The starting design is a 114-residue nanobody set against a bacterial four helix bundle protein, where it lies mostly along helical surface. The complexes described here are models, and every binding outcome is a prediction drawn from them.

Target sequence: MHPDDPVSPREAVRSYRDLNLWKEAKILAIEVLRIADGPTLSRRRALCDQISRSAISVPSNIAEGDERCSNRDSIRFLYIARGSAAELATQLEIAHDIGALTPTEYQSTHRRLYSVNQLLGGTIRMRQERLRQEERHP

Starting nanobody: QVQLVESGGGLVQAGGSLRLSCAASGSTSRFKFAGWYRQAPGKQRELVAAIFGSELPDYADSVKGRFTLSRDNAKNTVYLQMNSLKPEDTAVYYCNVLMEDLYWGQGTQVTVSS

Modelled complex:
Amino acid sequence: MHPDDPVSPREAVRSYRDLNLWKEAKILAIEVLRIADGPTLSRRRALCDQISRSAISVPSNIAEGDERCSNRDSIRFLYIARGSAAELATQLEIAHDIGALTPTEYQSTHRRLYSVNQLLGGTIRMRQERLRQEERHP
Amino acid sequence: QVQLVESGGGLVQAGGSLRLSCAASGSTSRFKFAGWYRQAPGKQRELVAAIFGSELPDYADSVKGRFTLSRDNAKNTVYLQMNSLKPEDTAVYYCNVLMEDLYWGQGTQVTVSS
Repeated sequence: MHPDDPVSPREAVRSYRDLNLWKEAKILAIEVLRIADGPTLSRRRALCDQISRSAISVPSNIAEGDERCSNRDSIRFLYIARGSAAELATQLEIAHDIGALTPTEYQSTHRRLYSVNQLLGGTIRMRQERLRQEERHP
Repeated sequence: QVQLVESGGGLVQAGGSLRLSCAASGSTSRFKFAGWYRQAPGKQRELVAAIFGSELPDYADSVKGRFTLSRDNAKNTVYLQMNSLKPEDTAVYYCNVLMEDLYWGQGTQVTVSS
């Protein structure tokens, strides 16, 4: 066996893409949590709590889905993560509109959230295709 | 209703060790996320250690190498082993877990004397 032999193209692409999704979601969550604990947003307790919950939920549900052996279970958790990402997007926009985020904070989190959403959509589509193949060829 | 019970805090000399624990009761759901935050008087709360799902823990730079987050899924408990404690580690430590919802502990005081 050659030590440089690549992982099979299919598994390498899935593993790499899943790693990127989780890493980006974690980076976003940490950025958002630090903003939420900052002097401006922390004074908005209800909004701060909801933002923190949404931010934590995205990478957490991605990680939960990655642990699942079945595509069906993985897709379920990825959908939960997608819902949390949509909630976070709305909550960050509200925070920005009421002056609880700086323009830089909003722009940075918005940009990273967009990237997470793109990666999440791609991962969901990949798993859906695998599930359809499984159900046709048990 | 989920309740978090934090324990293990207290007074310790610099260089000493403490083990914090946070046990969830009232739910059979497992942790999707578990984290420890700390807040010293007059300072902003900071995330000290966190674990997302079954991934390896992530740590703040100030505690890396000294603190270890672990969990016991069967007991719905998360632990923070704190070694080589410094006076700067003095704070109220809060457990934070995501199960079906996000829950916070009441906080436990850690005081590190010179």

Numbering runs sequentially along each chain, with no antibody scheme. The binder's F33, L98 and L102 gather around the target's I56, while its F52 rests against K26 and P59. Salt bridges surround this center, linking the binder's R30, R45, D58 and D101 to the target's E64, D37, K26 and R53, respectively. All mutations are in the binder, and the partners they contact are target residues.

## Round 1: F33M and D58Y

F33 lies against I56, and D58 pairs with K26. Assuming the binder acquires F33M and D58Y, the complex is predicted to be about as stable as before. M33 still meets I56, while Y58 reaches I30 and hydrogen-bonds to R34, perhaps offsetting the lost salt bridge. The start remains the running best.

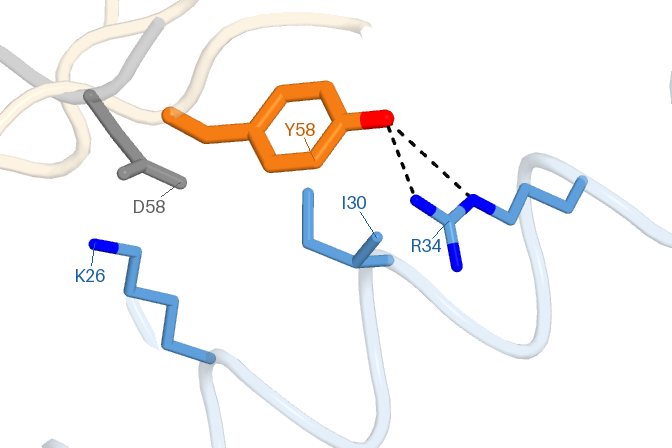
D58Y near K26, I30 and R34, with the old side chain gray, the new one orange and target residues blue. Only one of the repeated predictions is pictured each time, with dashes for its possible hydrogen bonds; the text goes by what most predictions agree on, which may be fewer bonds.

## Round 2: D58T and D101L

D58T and D101L remove the acids paired with K26 and R53. The binder's predicted affinity falls, and neither is kept. The model cannot place this variant reliably, though losing both charge pairs together is a plausible cause.

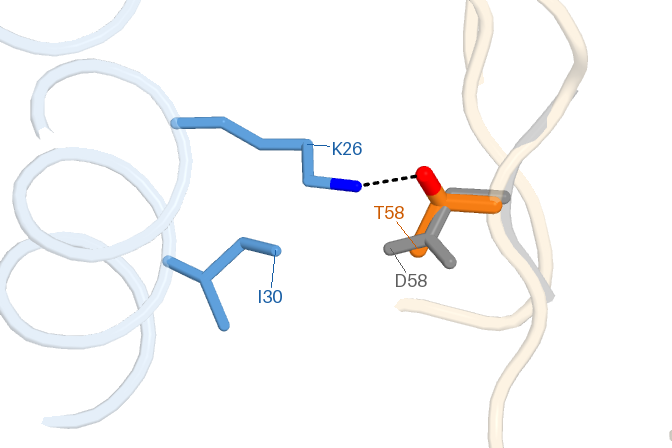
D58T beside the target's K26 and I30.

## Round 3: R30G and K32M

R30 pairs with E64 but sits near the like-charged R68, and K32 hydrogen-bonds to N61. If R30G and K32M are made, the binder is expected to bind far worse. No dependable pose emerges, possibly because CDR1 loses its polar anchors. Both are dropped.

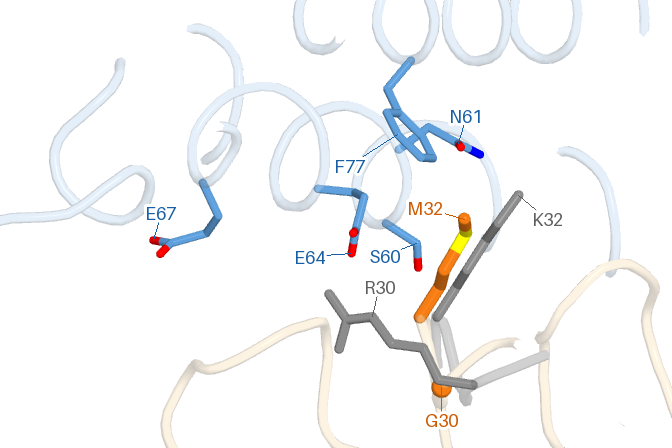
R30G and K32M near N61, E64 and E67.

## Round 4: F33L and D58T

Here the ring against I56 and the acid facing K26 are replaced. After F33L and D58T, the modeled binder holds on far more loosely than the running best, which stays. Its placement is uncertain. The loss exceeds that of round 2, which shares D58T, casting suspicion on F33L.

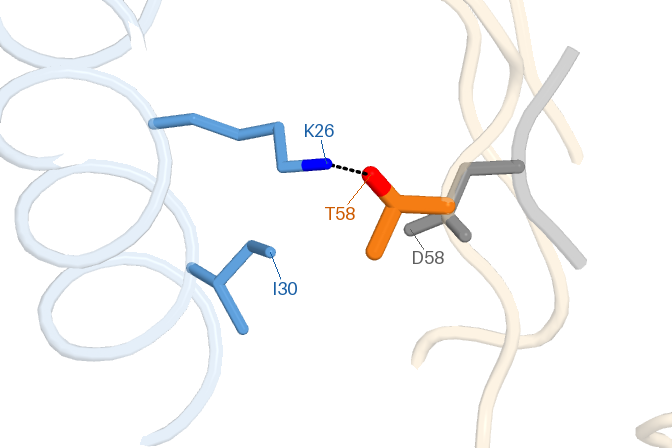
D58T with K26 and I30.

## Round 5: F33L and F52Y

F33 covers I56, and F52 touches K26 and P59. Applied to the running best, F33L with F52Y strongly disfavors predicted binding and is discarded. There is no trustworthy pose, and with F33L present again, I cannot judge the new hydroxyl separately.

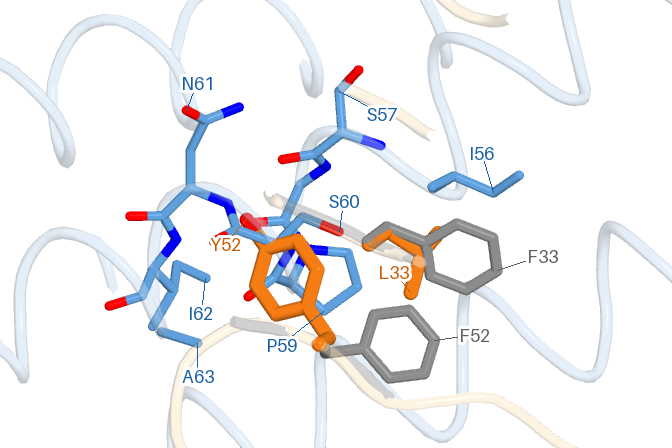
F33L and F52Y laid onto the earlier pose, near I56, P59 and S60.

## Round 6: R30V and F52L

R30V removes the partner of E64, and F52L the ring against K26 and P59. The pair is predicted to be highly detrimental to binding and is set aside. The model finds no convincing arrangement; the lost charge, the smaller nonpolar surface or both could be responsible.

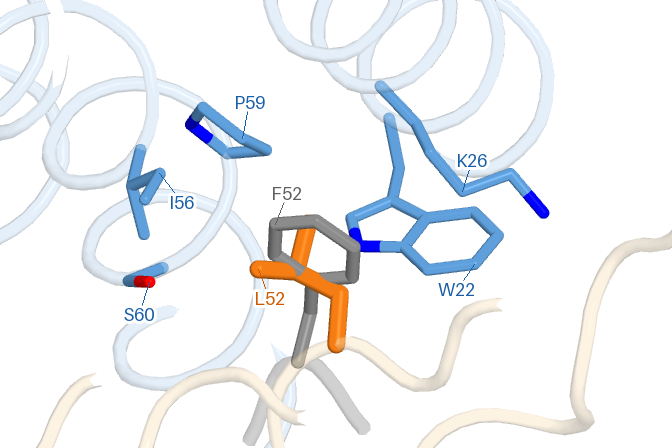
F52L among W22, K26 and P59.

## Round 7: F33W and A34T

F33 contacts I56, while A34 has no consistent partner. With F33W and A34T, the complex is expected to be less stable, so neither stays. The pose is unresolved. Tryptophan may be too bulky here, or threonine may disturb the nanobody itself.

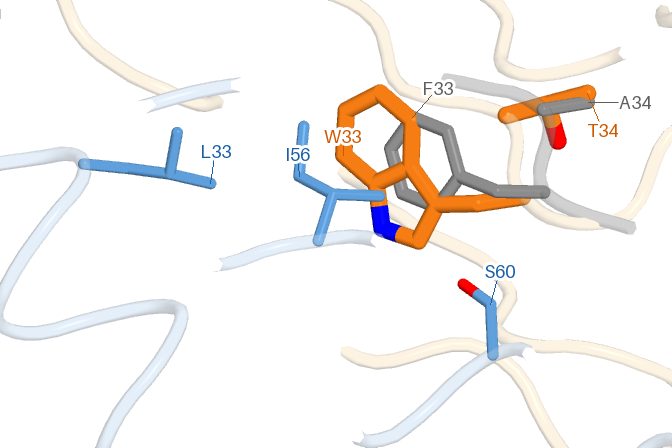
F33W and A34T near L33, I56 and S60 of the target.

## Round 8: F52L and G53S

F52 leans on K26 and P59, and G53 only grazes A63 and E67. Once F52L and G53S modify the binder, its computed affinity falls sharply, and both are rejected. No firm pose results. This second loss involving F52L suggests the ring matters, although glycine may also be needed for the loop's shape.

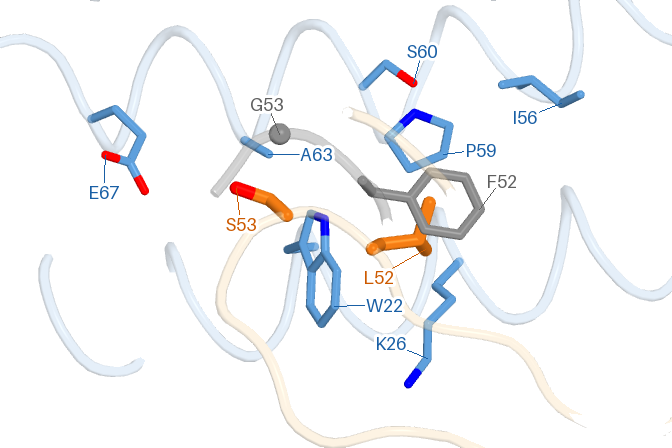
F52L and G53S near K26, P59, A63 and E67.

## Round 9: K32S and E100D

K32 hydrogen-bonds to N61, and E100 just brushes R53. If K32S and E100D shorten them, the binder is predicted to bind far worse, leaving the start in place. Without a reliable pose I can only suspect K32S, since lysine has the clearer contact to lose.

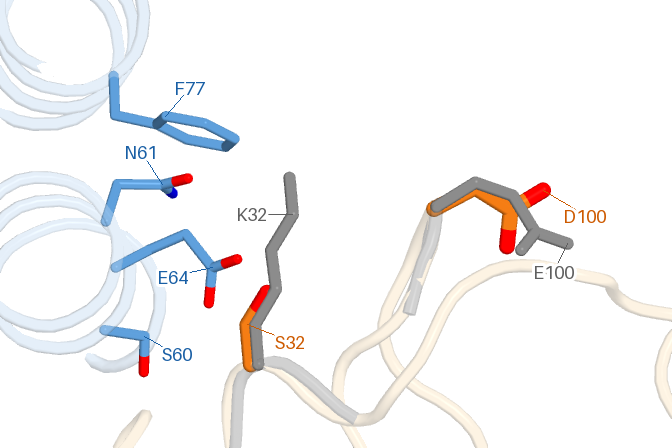
K32S and E100D laid onto the earlier pose, with N61 and E64 drawn.

## Round 10: F33Y and L56H

F33 sits against I56, and the binder's L56 makes no lasting contact. After F33Y and L56H, the binder is predicted to hold on more tightly, and this becomes the running best. Y33 preserves the I56 contact, H56 has no regular partner in this model, and framework Q44 now meets P39. These contacts do little to explain the gain.

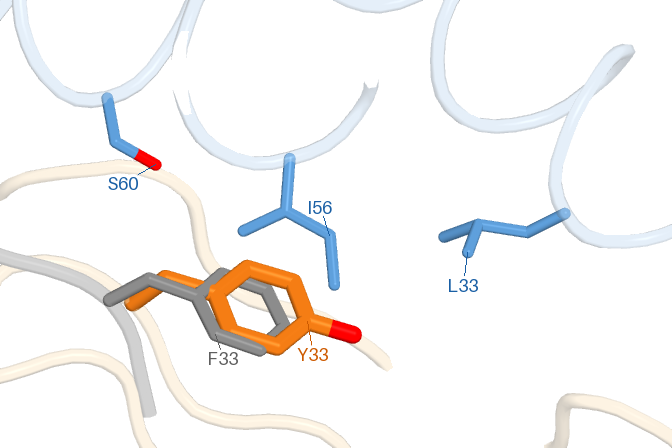
F33Y beside the target's L33, I56 and S60.

## Round 11: K32R and L98R

K32 now touches E64 as well as N61, and L98 lies against I56. Applied to the running best, K32R with L98R heavily disfavors computed binding, and neither is retained. The placement is unclear, but arginine at 98 would bring charge onto a nonpolar patch near the target's R53.

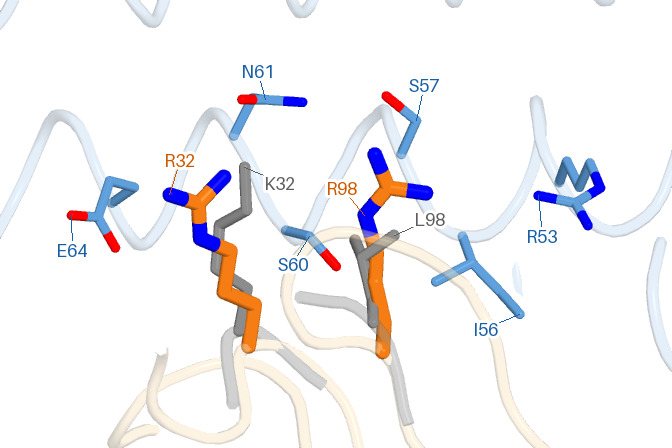
K32R and L98R near R53, I56, N61 and E64.

## Round 12: E55R and D58S

E55 rests on W22, while D58 touches I30 and pairs with K26. Together, E55R and D58S are predicted to benefit binding, and both are carried forward. R55 keeps W22 and forms a salt bridge with D66, and S58 hydrogen-bonds to K26. Replacing an acid near D66 with a base probably helps, though its share is not isolated.

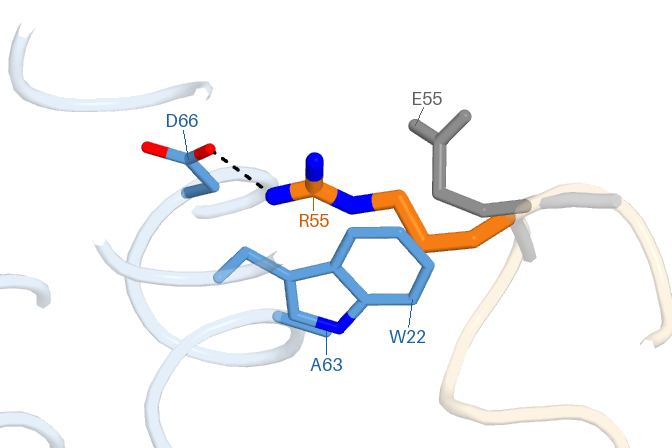
E55R with W22, A63 and D66.

## Round 13: S54L and L102I

S54 hydrogen-bonds to E67 through backbone and side chain, and L102 contacts R53 and I56. Assuming the binder acquires S54L and L102I, predicted stability is about unchanged, so the running best stands. L54 retains the backbone bond, and I102 keeps both partners. The pose shifts, with R55 leaving W22 and D66 for E67, so losses and gains may cancel.

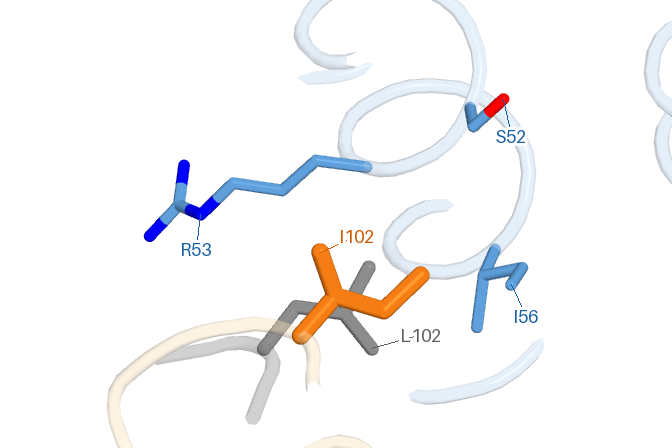
L102I against S52, R53 and I56.

## Round 14: G53W and L98H

G53 skims A63 and E67, and L98 meets I56. With G53W and L98H, predicted affinity drops steeply, and both are discarded. W53 reaches E67, while H98 touches I56 and S57 and hydrogen-bonds to S60. However, E67 loses its backbone bond with S54 and a salt bridge with R30, perhaps through crowding by tryptophan.

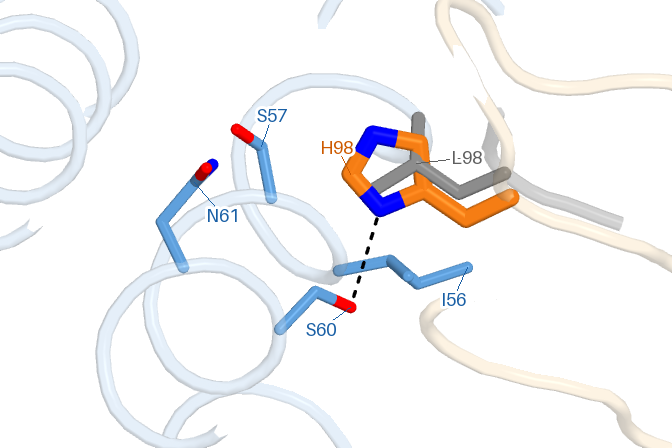
L98H near I56, S57, S60 and N61.

## Round 15: P57L and S58V

P57 has no stable partner, and S58 hydrogen-bonds to K26. If P57L and S58V are made, the binder is expected to bind better, giving a new running best. V58 lies against K26, while L57 only grazes W22. The pose shifts: R55 trades W22 and D66 for a backbone bond to E67, R30 loses E67, and framework Y37 and L47 meet the target's L33 and I30. The added nonpolar contact may explain the gain.

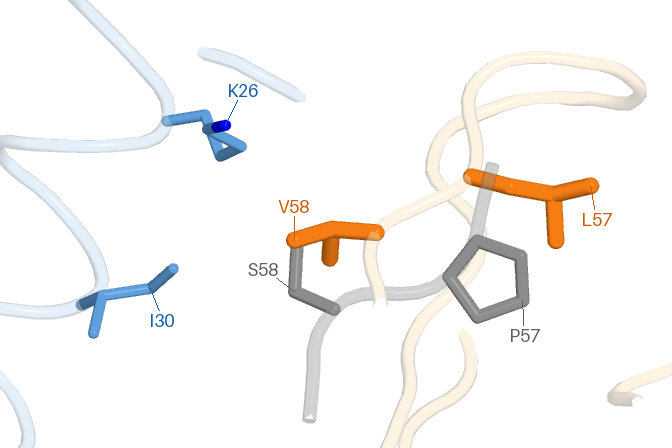
S58V and P57L near K26 and I30.

## Round 16: R55Y and L98V

R55 lies along E67, bonding through its backbone, and L98 spans I56 and S57. After R55Y and L98V, the modeled hold is far looser than that of the running best, which stays. Y55 preserves the E67 contacts, but V98 misses S57, L102 loses I56, and S54 loses its side-chain bond to E67. Thinner coverage of I56 or the lost positive charge could be at fault.

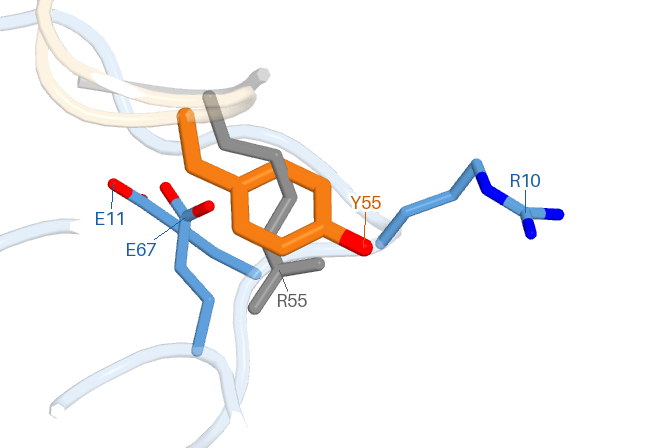
R55Y with R10, E11 and E67.

## Round 17: S54N and D101N

S54 hydrogen-bonds to E67, and D101 pairs with R53. Applied to the running best, S54N with D101N is roughly neutral for predicted binding and is not adopted. N54 keeps the backbone bond, and N101 still touches R53, suggesting that neither the serine hydroxyl nor this salt bridge is essential.

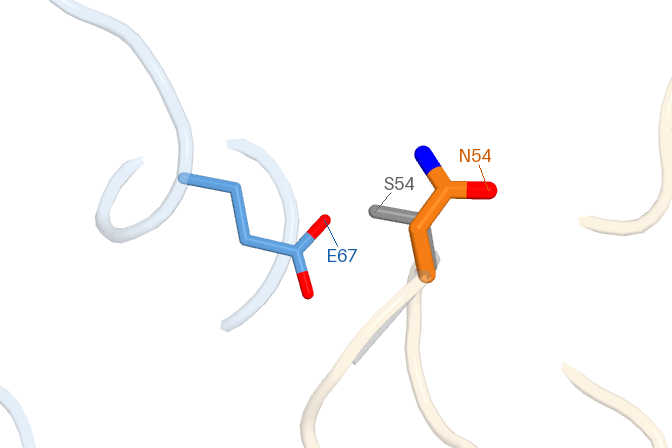
S54N beside E67.

## Round 18: R55N and L98Q

R55 contacts E67, and L98 covers I56 and S57. In this binder, R55N with L98Q is predicted to be detrimental, and neither is kept. N55 retains the E67 contacts, while Q98 keeps leucine's partners and adds hydrogen bonds to S57 and the R53 backbone. Those bonds may not repay burying a polar group, though removing arginine could also contribute.

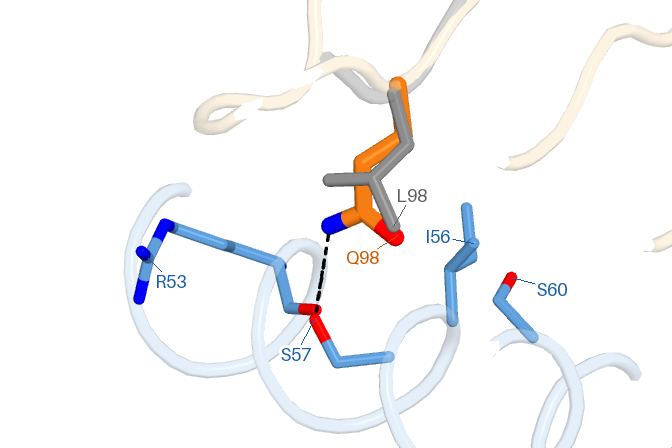
L98Q among R53, I56, S57 and S60.

## The resulting design

The best design comes from round 15 and carries F33Y, E55R, L56H, P57L and D58V. It is predicted to bind far better than the start, with a confidently modeled interface.

Final sequence: QVQLVESGGGLVQAGGSLRLSCAASGSTSRFKYAGWYRQAPGKQRELVAAIFGSRHLVYADSVKGRFTLSRDNAKNTVYLQMNSLKPEDTAVYYCNVLMEDLYWGQGTQVTVSS

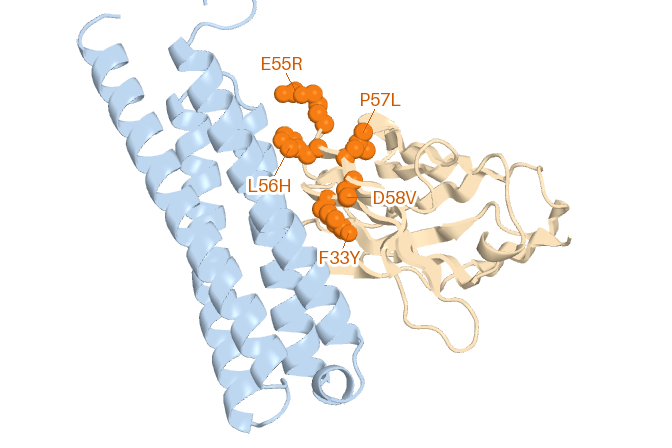
The final complex, target pale blue and binder pale orange, with side chains that differ from the start as orange spheres.

Because mutations came in pairs, preferences at single positions are inferences. The predictions favor covering the target's I56 with the binder's Y33, L98 and L102. Methionine at 33 and isoleucine at 102 appear tolerated, whereas every variant replacing L98 loses ground. Position 52 favors phenylalanine, which spans W22, K26, P59 and S60.

Around the target's acidic D66 and E67, the models favor backbone hydrogen bonds from binder positions 54 and 55, arginine at 55, and histidine at 56, which in the final model hydrogen-bonds to both acids and touches W22 and A63. K26 needs no acidic partner, since valine at 58 serves. The binder's framework completes the interface, with Y37 and L47 against L33 and I30, and R45 paired with D37.

The predictions argue against leucine or tryptophan at 33, threonine at 58, and replacing G53. They also favor leaving R30 and K32 alone: every variant altering either fares far worse, although the final contacts do not explain why.